# Fitting a nanobody to the helix and strand of a BON domain

This site asks a binder to cover greasy side chains and pair with an exposed strand backbone while accommodating nearby positive charges. The target is a BON domain-containing protein from an Anaerolineales bacterium, possibly just one domain of it. All structures are models, and each gain or loss in binding is a computed judgment, not a measurement.

Target: MTANDEVMTMEQVEILIRGHIDGHWSEWLGGLQITYVEQDKTRLTGAIADQAMLHGILTKLRDLDAKIISVNLQEGVNHE

Starting nanobody: QVQLVESGGGLVQPGRSLRLSCAASGYTLSGKLVAWYRQAPGKQRELVASILLSWFTDYADSVKGRFTISRDNGKNTVYLQMNSLKPEDTAVYYCNVEYGDYWGQGTQVTVSS

The two are predicted to dock like this:
Amino acid sequence: MTANDEVMTMEQVEILIRGHIDGHWSEWLGGLQITYVEQDKTRLTGAIADQAMLHGILTKLRDLDAKIISVNLQEGVNHE
Amino acid sequence: QVQLVESGGGLVQPGRSLRLSCAASGYTLSGKLVAWYRQAPGKQRELVASILLSWFTDYADSVKGRFTISRDNGKNTVYLQMNSLKPEDTAVYYCNVEYGDYWGQGTQVTVSS
């Protein structure tokens, strides 16, 4: 349960953006759940496999002109 | 209360370097988009560089290749390394945290012979 648990553990991510993204983009954004919060923000949540996946999602959000305001990772504290 | 304190500005000759620091207290910068803006007299404030995490960065075209933004989460501080400074870089430089819209007081950078 030790080394394999660490390798098998996917990071959980919360990405907060200003504005709204149409919910149909969920699959294109790595399957992250899209939730509208307050009247002016969107929260994207879900599991990411690695930093390459996260980078791809952030790049796609930038391509949509989304204003990214924060990213929180549950298992990524030491890799900031 | 949240405070962002910029430091490291000064008067330097063209071609020289400065390193700006933005230290936060009362607020954790890790995970937040942090940006440097600058404003020259009579001009609008403009984005210089931004950083999300330690590796997702953006730069204004006018500073690409000369400036580097970085962060040290252990010191709760974001840096702007400014190399090959030009007179056009003269401005007050401000640190901003997008989440919560926090701003520092600014630090003056003057590039002059």

Numbering is sequential along each chain, with no antibody scheme applied. Initially, the nanobody's CDR1 pairs with the target strand at I69 and V71, CDR2 lies against that strand and the helix spanning Q51 to R62, and CDR3 reaches toward R18 and K67. Each round mutates the nanobody and compares the result with the incumbent, the best design so far.

## CDR2 and the helix

Round 1 makes the mutation L52F, replacing a leucine nestled against target L58, I68, S70 and V71. Predicted affinity falls sharply. No reliable binding pose emerges, perhaps because the ring cannot fit between helix and strand.

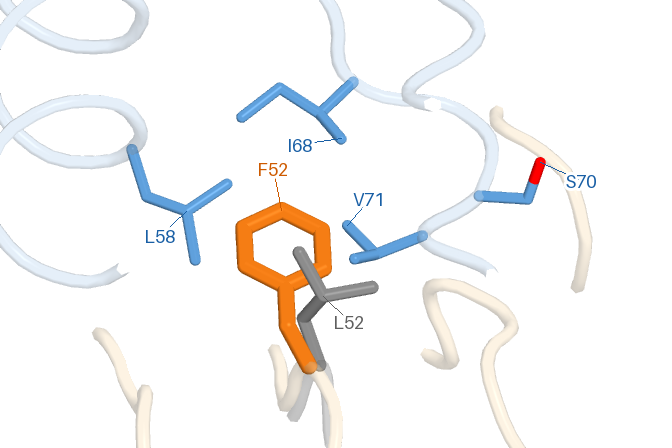
L52F beside target L58, I68, S70 and V71, with the old side chain gray, the new one orange and target residues blue. These views use one predicted model apiece and draw its polar contacts as dashes; some don't hold up in repeat predictions, and the text doesn't count them.

Round 2 combines S30P, at a CDR1 position without lasting target contact, with F56L, which removes a ring resting on target L58, T59 and R62. The pair is predicted to be very harmful. The pose becomes uncertain, and either a stiffened loop or lost helix coverage could be responsible.

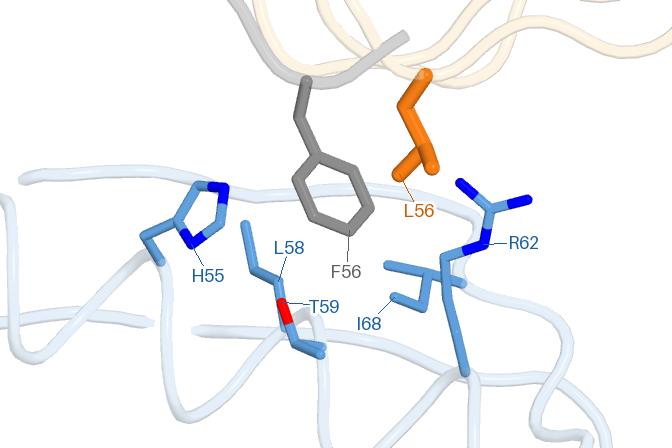
F56L near target L58, T59 and R62.

In round 3, F56Q at the helix accompanies K32Q, where the lysine only grazes target I69 and S70. Predicted affinity drops steeply. The nanobody cannot be placed with confidence, and the two effects cannot be separated.

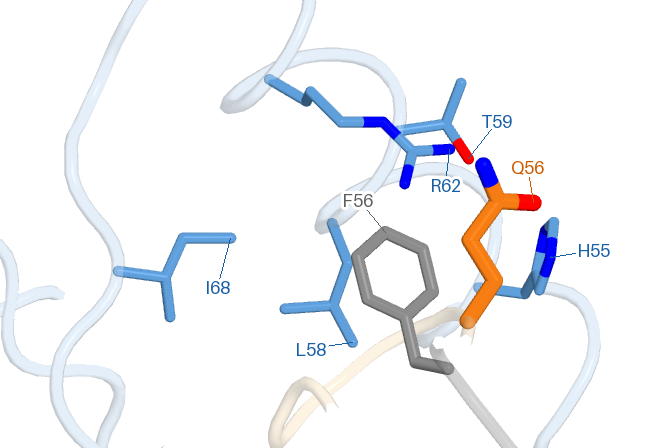
F56Q, overlaid on the earlier pose, near target L58, T59 and R62.

Round 4 changes the same helix-facing ring alone, with F56V. This is predicted to be severely harmful. No dependable pose remains, suggesting that a small hydrophobic side chain cannot replace phenylalanine's broad face.

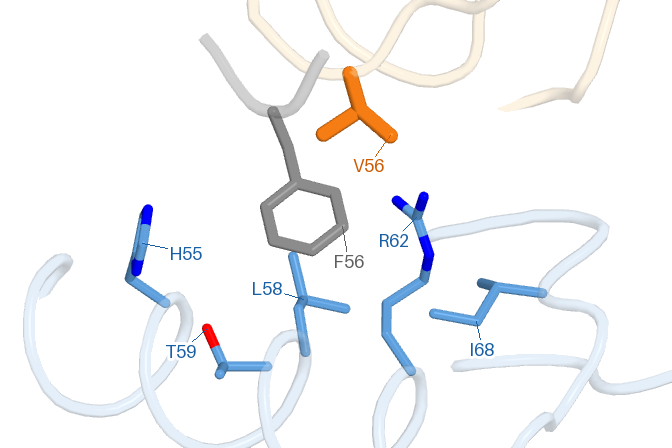
F56V facing target L58, T59 and R62.

Round 5 pairs F56Q with D58S, whose aspartate just brushes target R62. Predicted affinity ends up far lower. The pose is again unresolved; losing the ring is a plausible cause, though losing an acid near arginine may contribute. The starting design remains the incumbent.

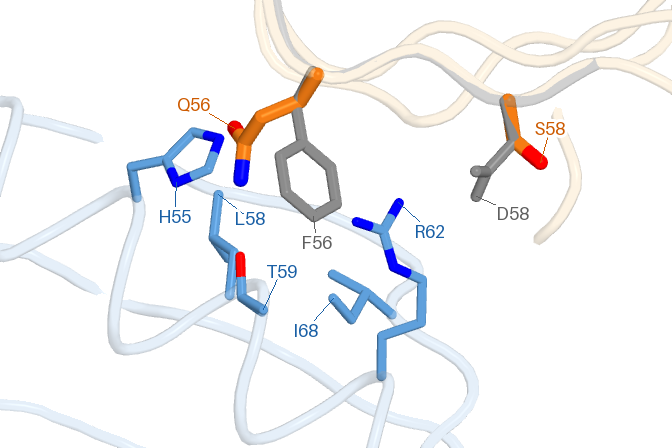
F56Q and D58S, overlaid on the earlier pose, near target L58, T59 and R62.

## The strand and its neighbors

Round 6 introduces L33M and D101E. The leucine touches target I69 and shares a backbone hydrogen bond with it, while the CDR3 aspartate has no persistent partner. Predicted affinity rises, and both mutations enter the incumbent.

M33 keeps the backbone bond and packs against I68, while E101 forms a salt bridge with target R18. Nearby, nanobody K32 settles on S70 and Y99 on K67, but E98 loses K67 and I69. Longer reach could help at either mutated position, so neither earns sole credit.

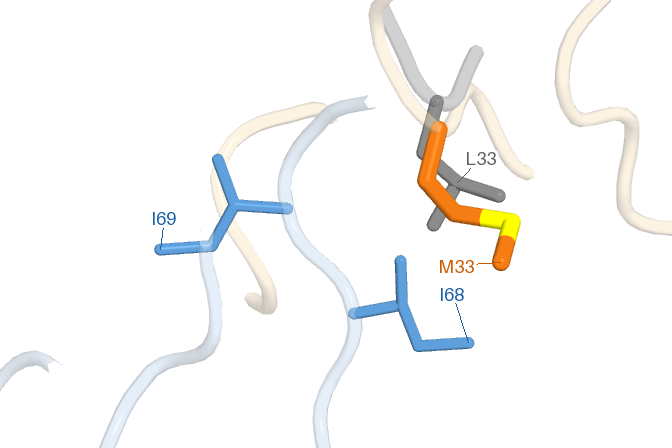
L33M beside target I68 and I69.

Round 7 tests E98W, replacing a glutamate salt-bridged to target R18. The mutation is predicted to be harmful. W98 contacts I69 and bonds to R18 through its backbone, but the salt bridge is gone, as is K32's contact with target S70. Added hydrophobic surface apparently does not repay the lost charge.

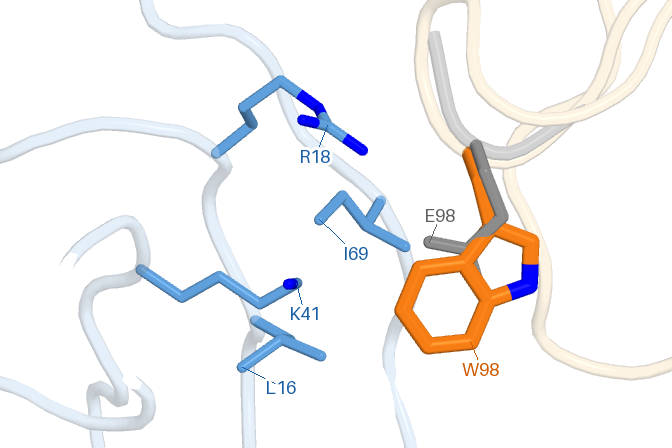
E98W among target L16, R18, K41 and I69.

Round 8 applies M33A to the methionine lying on target I68 and backbone-bonded to I69. Predicted affinity falls. Alanine preserves the bond but loses I68, suggesting that side-chain packing adds to the strand pairing.

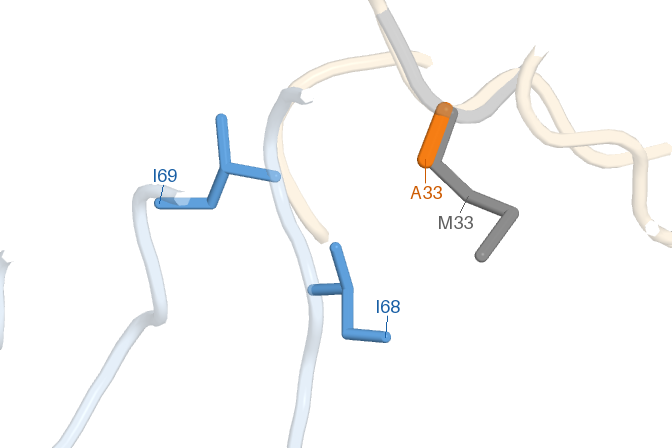
M33A next to target I68 and I69.

Round 9 makes G31L and L53E around target V71, which pairs with the glycine's backbone and touches the leucine's side chain. Together they are predicted to be highly harmful. L31 retains the bond and reaches target N72, while E53 scarcely meets V71. A charge beside valine may be costly, as may replacing a flexible glycine.

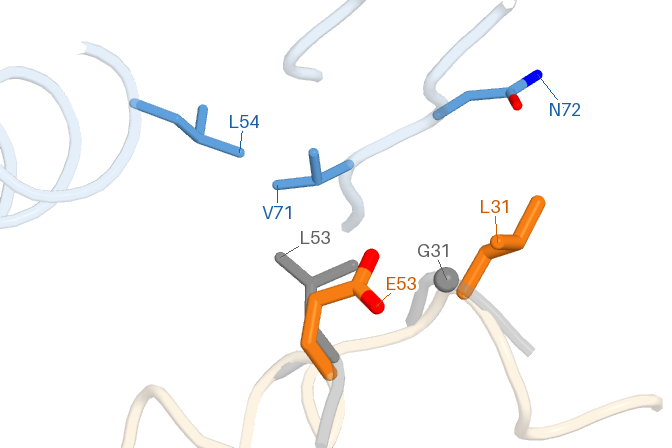
G31L and L53E near target L54, V71 and N72.

Round 10 combines L52M, against target L58, I68, S70 and V71, with L53H, against V71. Predicted affinity plunges. No trustworthy pose is found; this hydrophobic patch may prefer leucine's shape, but the individual effects are unknown.

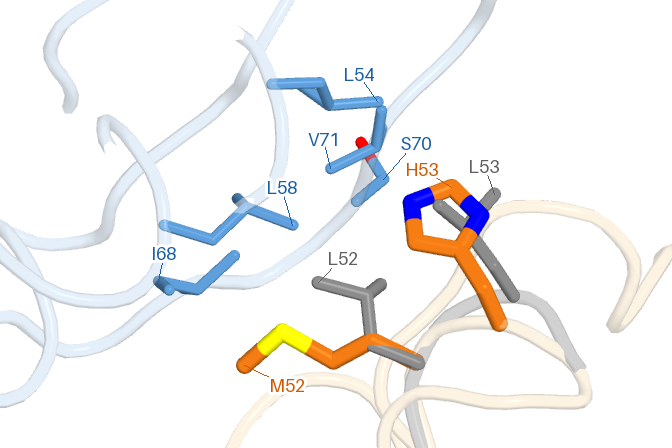
L52M and L53H, overlaid on the earlier pose, near target L58, I68, S70 and V71.

## CDR3, the basic residues and adjoining contacts

Round 11 brings K32H, at a lysine touching target S70, and Y99Q, at a tyrosine touching K67. The combination is predicted to be helpful and becomes the incumbent. H32 contacts I69 and S70, while Q99 lies against R18, K67 and I68 and hydrogen-bonds to the I68 backbone. That bond may explain the gain, although removing lysine's charge near a basic surface could also help.

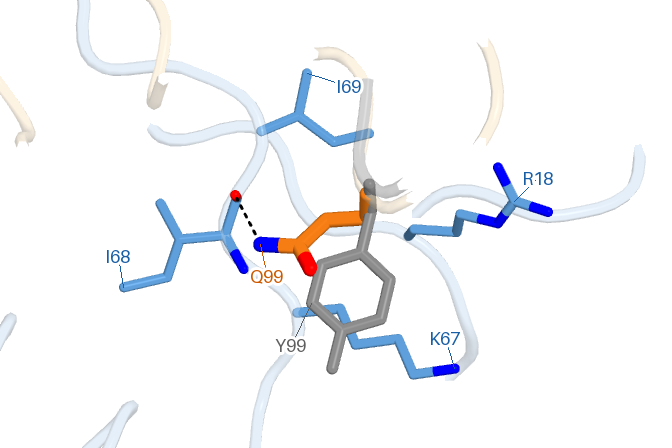
Y99Q among target R18, K67, I68 and I69.

Round 12 shortens an acid with E98D. In the current incumbent, the glutamate forms a salt bridge with target K41 and a backbone hydrogen bond to R18. Predicted affinity rises, so the mutation is carried forward.

D98 keeps the R18 bond and packs on I69, though the K41 bridge disappears. Neighboring Q99 trades packing on R18 for I69. A compact acid may seat the loop better while keeping negative charge nearby; tryptophan also reached I69, so that contact alone seems insufficient.

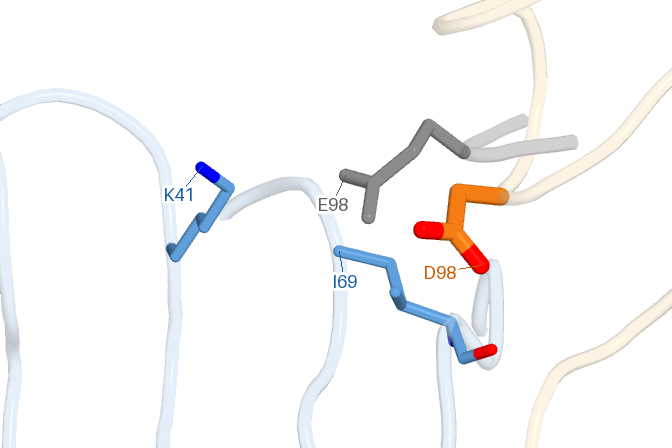
E98D near target K41 and I69.

Round 13 tries Q99G. The glutamine touches target K67, I68 and I69, and hydrogen-bonds to R18 and the I68 backbone. Predicted affinity declines. Glycine makes only glancing contacts, and the lost bonds and packing probably outweigh a new contact between nanobody F56 and target H55.

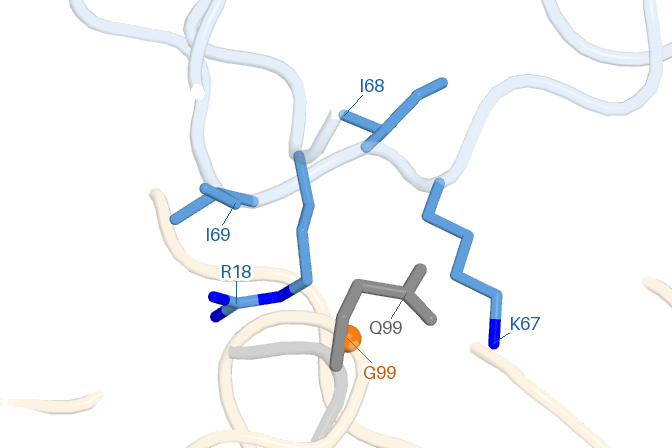
Q99G beside target R18, K67, I68 and I69.

## The helix face and the CDR3 contacts

Round 14 makes F56Q by itself, replacing the ring on target L58, T59 and R62. A large fall in predicted affinity follows. There is no credible pose, so this mutation alone can disrupt the model, consistent with a need for a broad nonpolar face.

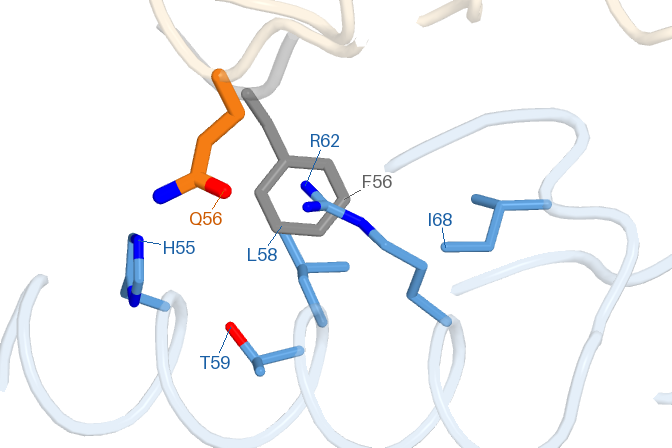
F56Q, overlaid on the earlier pose, beside target H55, L58, T59 and R62.

Round 15 applies D98G to the aspartate that touches target I69 and bonds through its backbone to R18. The change is predicted to be harmful. The backbone bond survives, but the I69 contact and nanobody E101's salt bridge to R18 vanish. Aspartate may therefore help hold the loop in position.

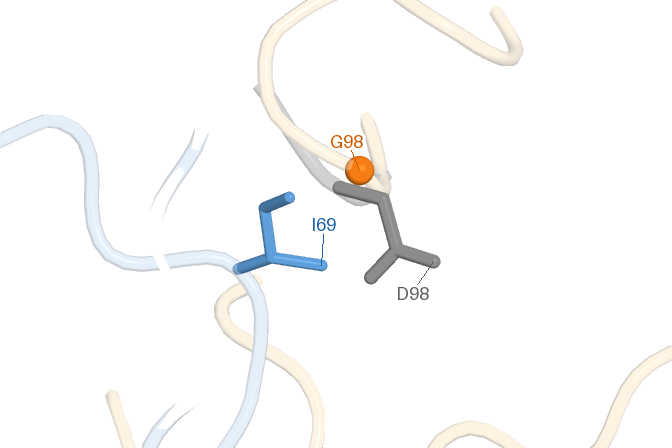
D98G beside target I69.

In round 16, Q99R replaces the glutamine that bonds to target R18 and the I68 backbone and touches K67 through I69. Predicted affinity falls heavily. Arginine keeps the I68 bond and contacts with K67 and I69, but loses the R18 bond and I68 packing. Repulsion from R18 and K67 could explain a larger penalty than glycine's.

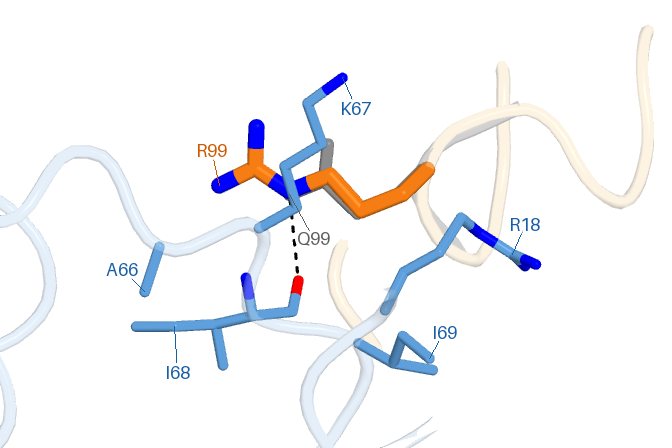
Q99R among target R18, K67, I68 and I69.

Round 17 joins F56I, at the ring on target L58, T59 and R62, with E101G, at the acid paired with R18. The pair is predicted to be strongly harmful. The pose is indeterminate, and losing either the ring or the salt bridge could contribute.

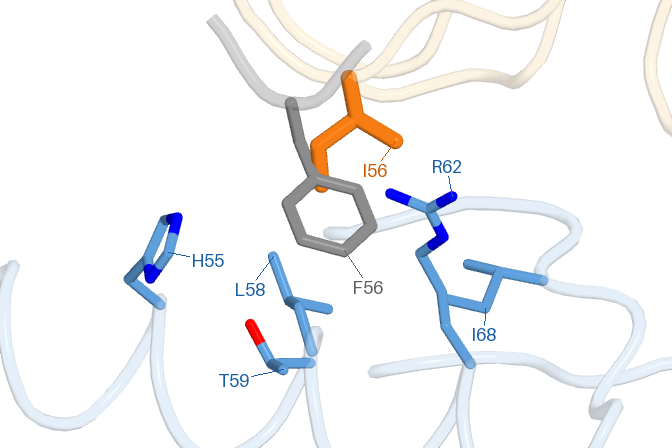
F56I facing target L58, T59 and R62.

## What the target wants

The best design is the round 12 incumbent, carrying K32H, L33M, E98D, Y99Q and D101E. Its interface is confidently modelled, and its predicted affinity is far above the starting design's.

Final nanobody: QVQLVESGGGLVQPGRSLRLSCAASGYTLSGHMVAWYRQAPGKQRELVASILLSWFTDYADSVKGRFTISRDNGKNTVYLQMNSLKPEDTAVYYCNVDQGEYWGQGTQVTVSS

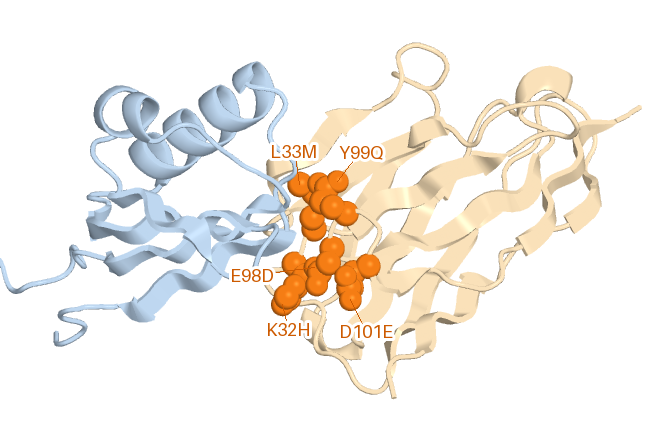
The final complex, with the target pale blue, the nanobody pale orange and side chains that differ from the start as orange spheres.

In CDR2, the predictions favor leucine at 52, between helix and strand, and phenylalanine at 56, over target L58, T59 and R62. Every variant altering either loses a reliable pose. W55 covers target Q51, L54, H55 and L58, but is never varied.

Along the strand, they favor backbone pairing of nanobody G31 with V71 and M33 with I69, with a hydrophobic side chain at 33 long enough to reach I68. H32 sits on S70, though its own benefit is not isolated.

In CDR3, they favor a short acid at 98, a neutral hydrogen-bonding side chain at 99 that reaches the I68 backbone, and, more tentatively, glutamate at 101 paired with R18. They argue against a larger residue at 52, smaller or polar ones at 56, tryptophan at 98, positive charge at 99, and stripping back the side chains at 33, 98 or 99.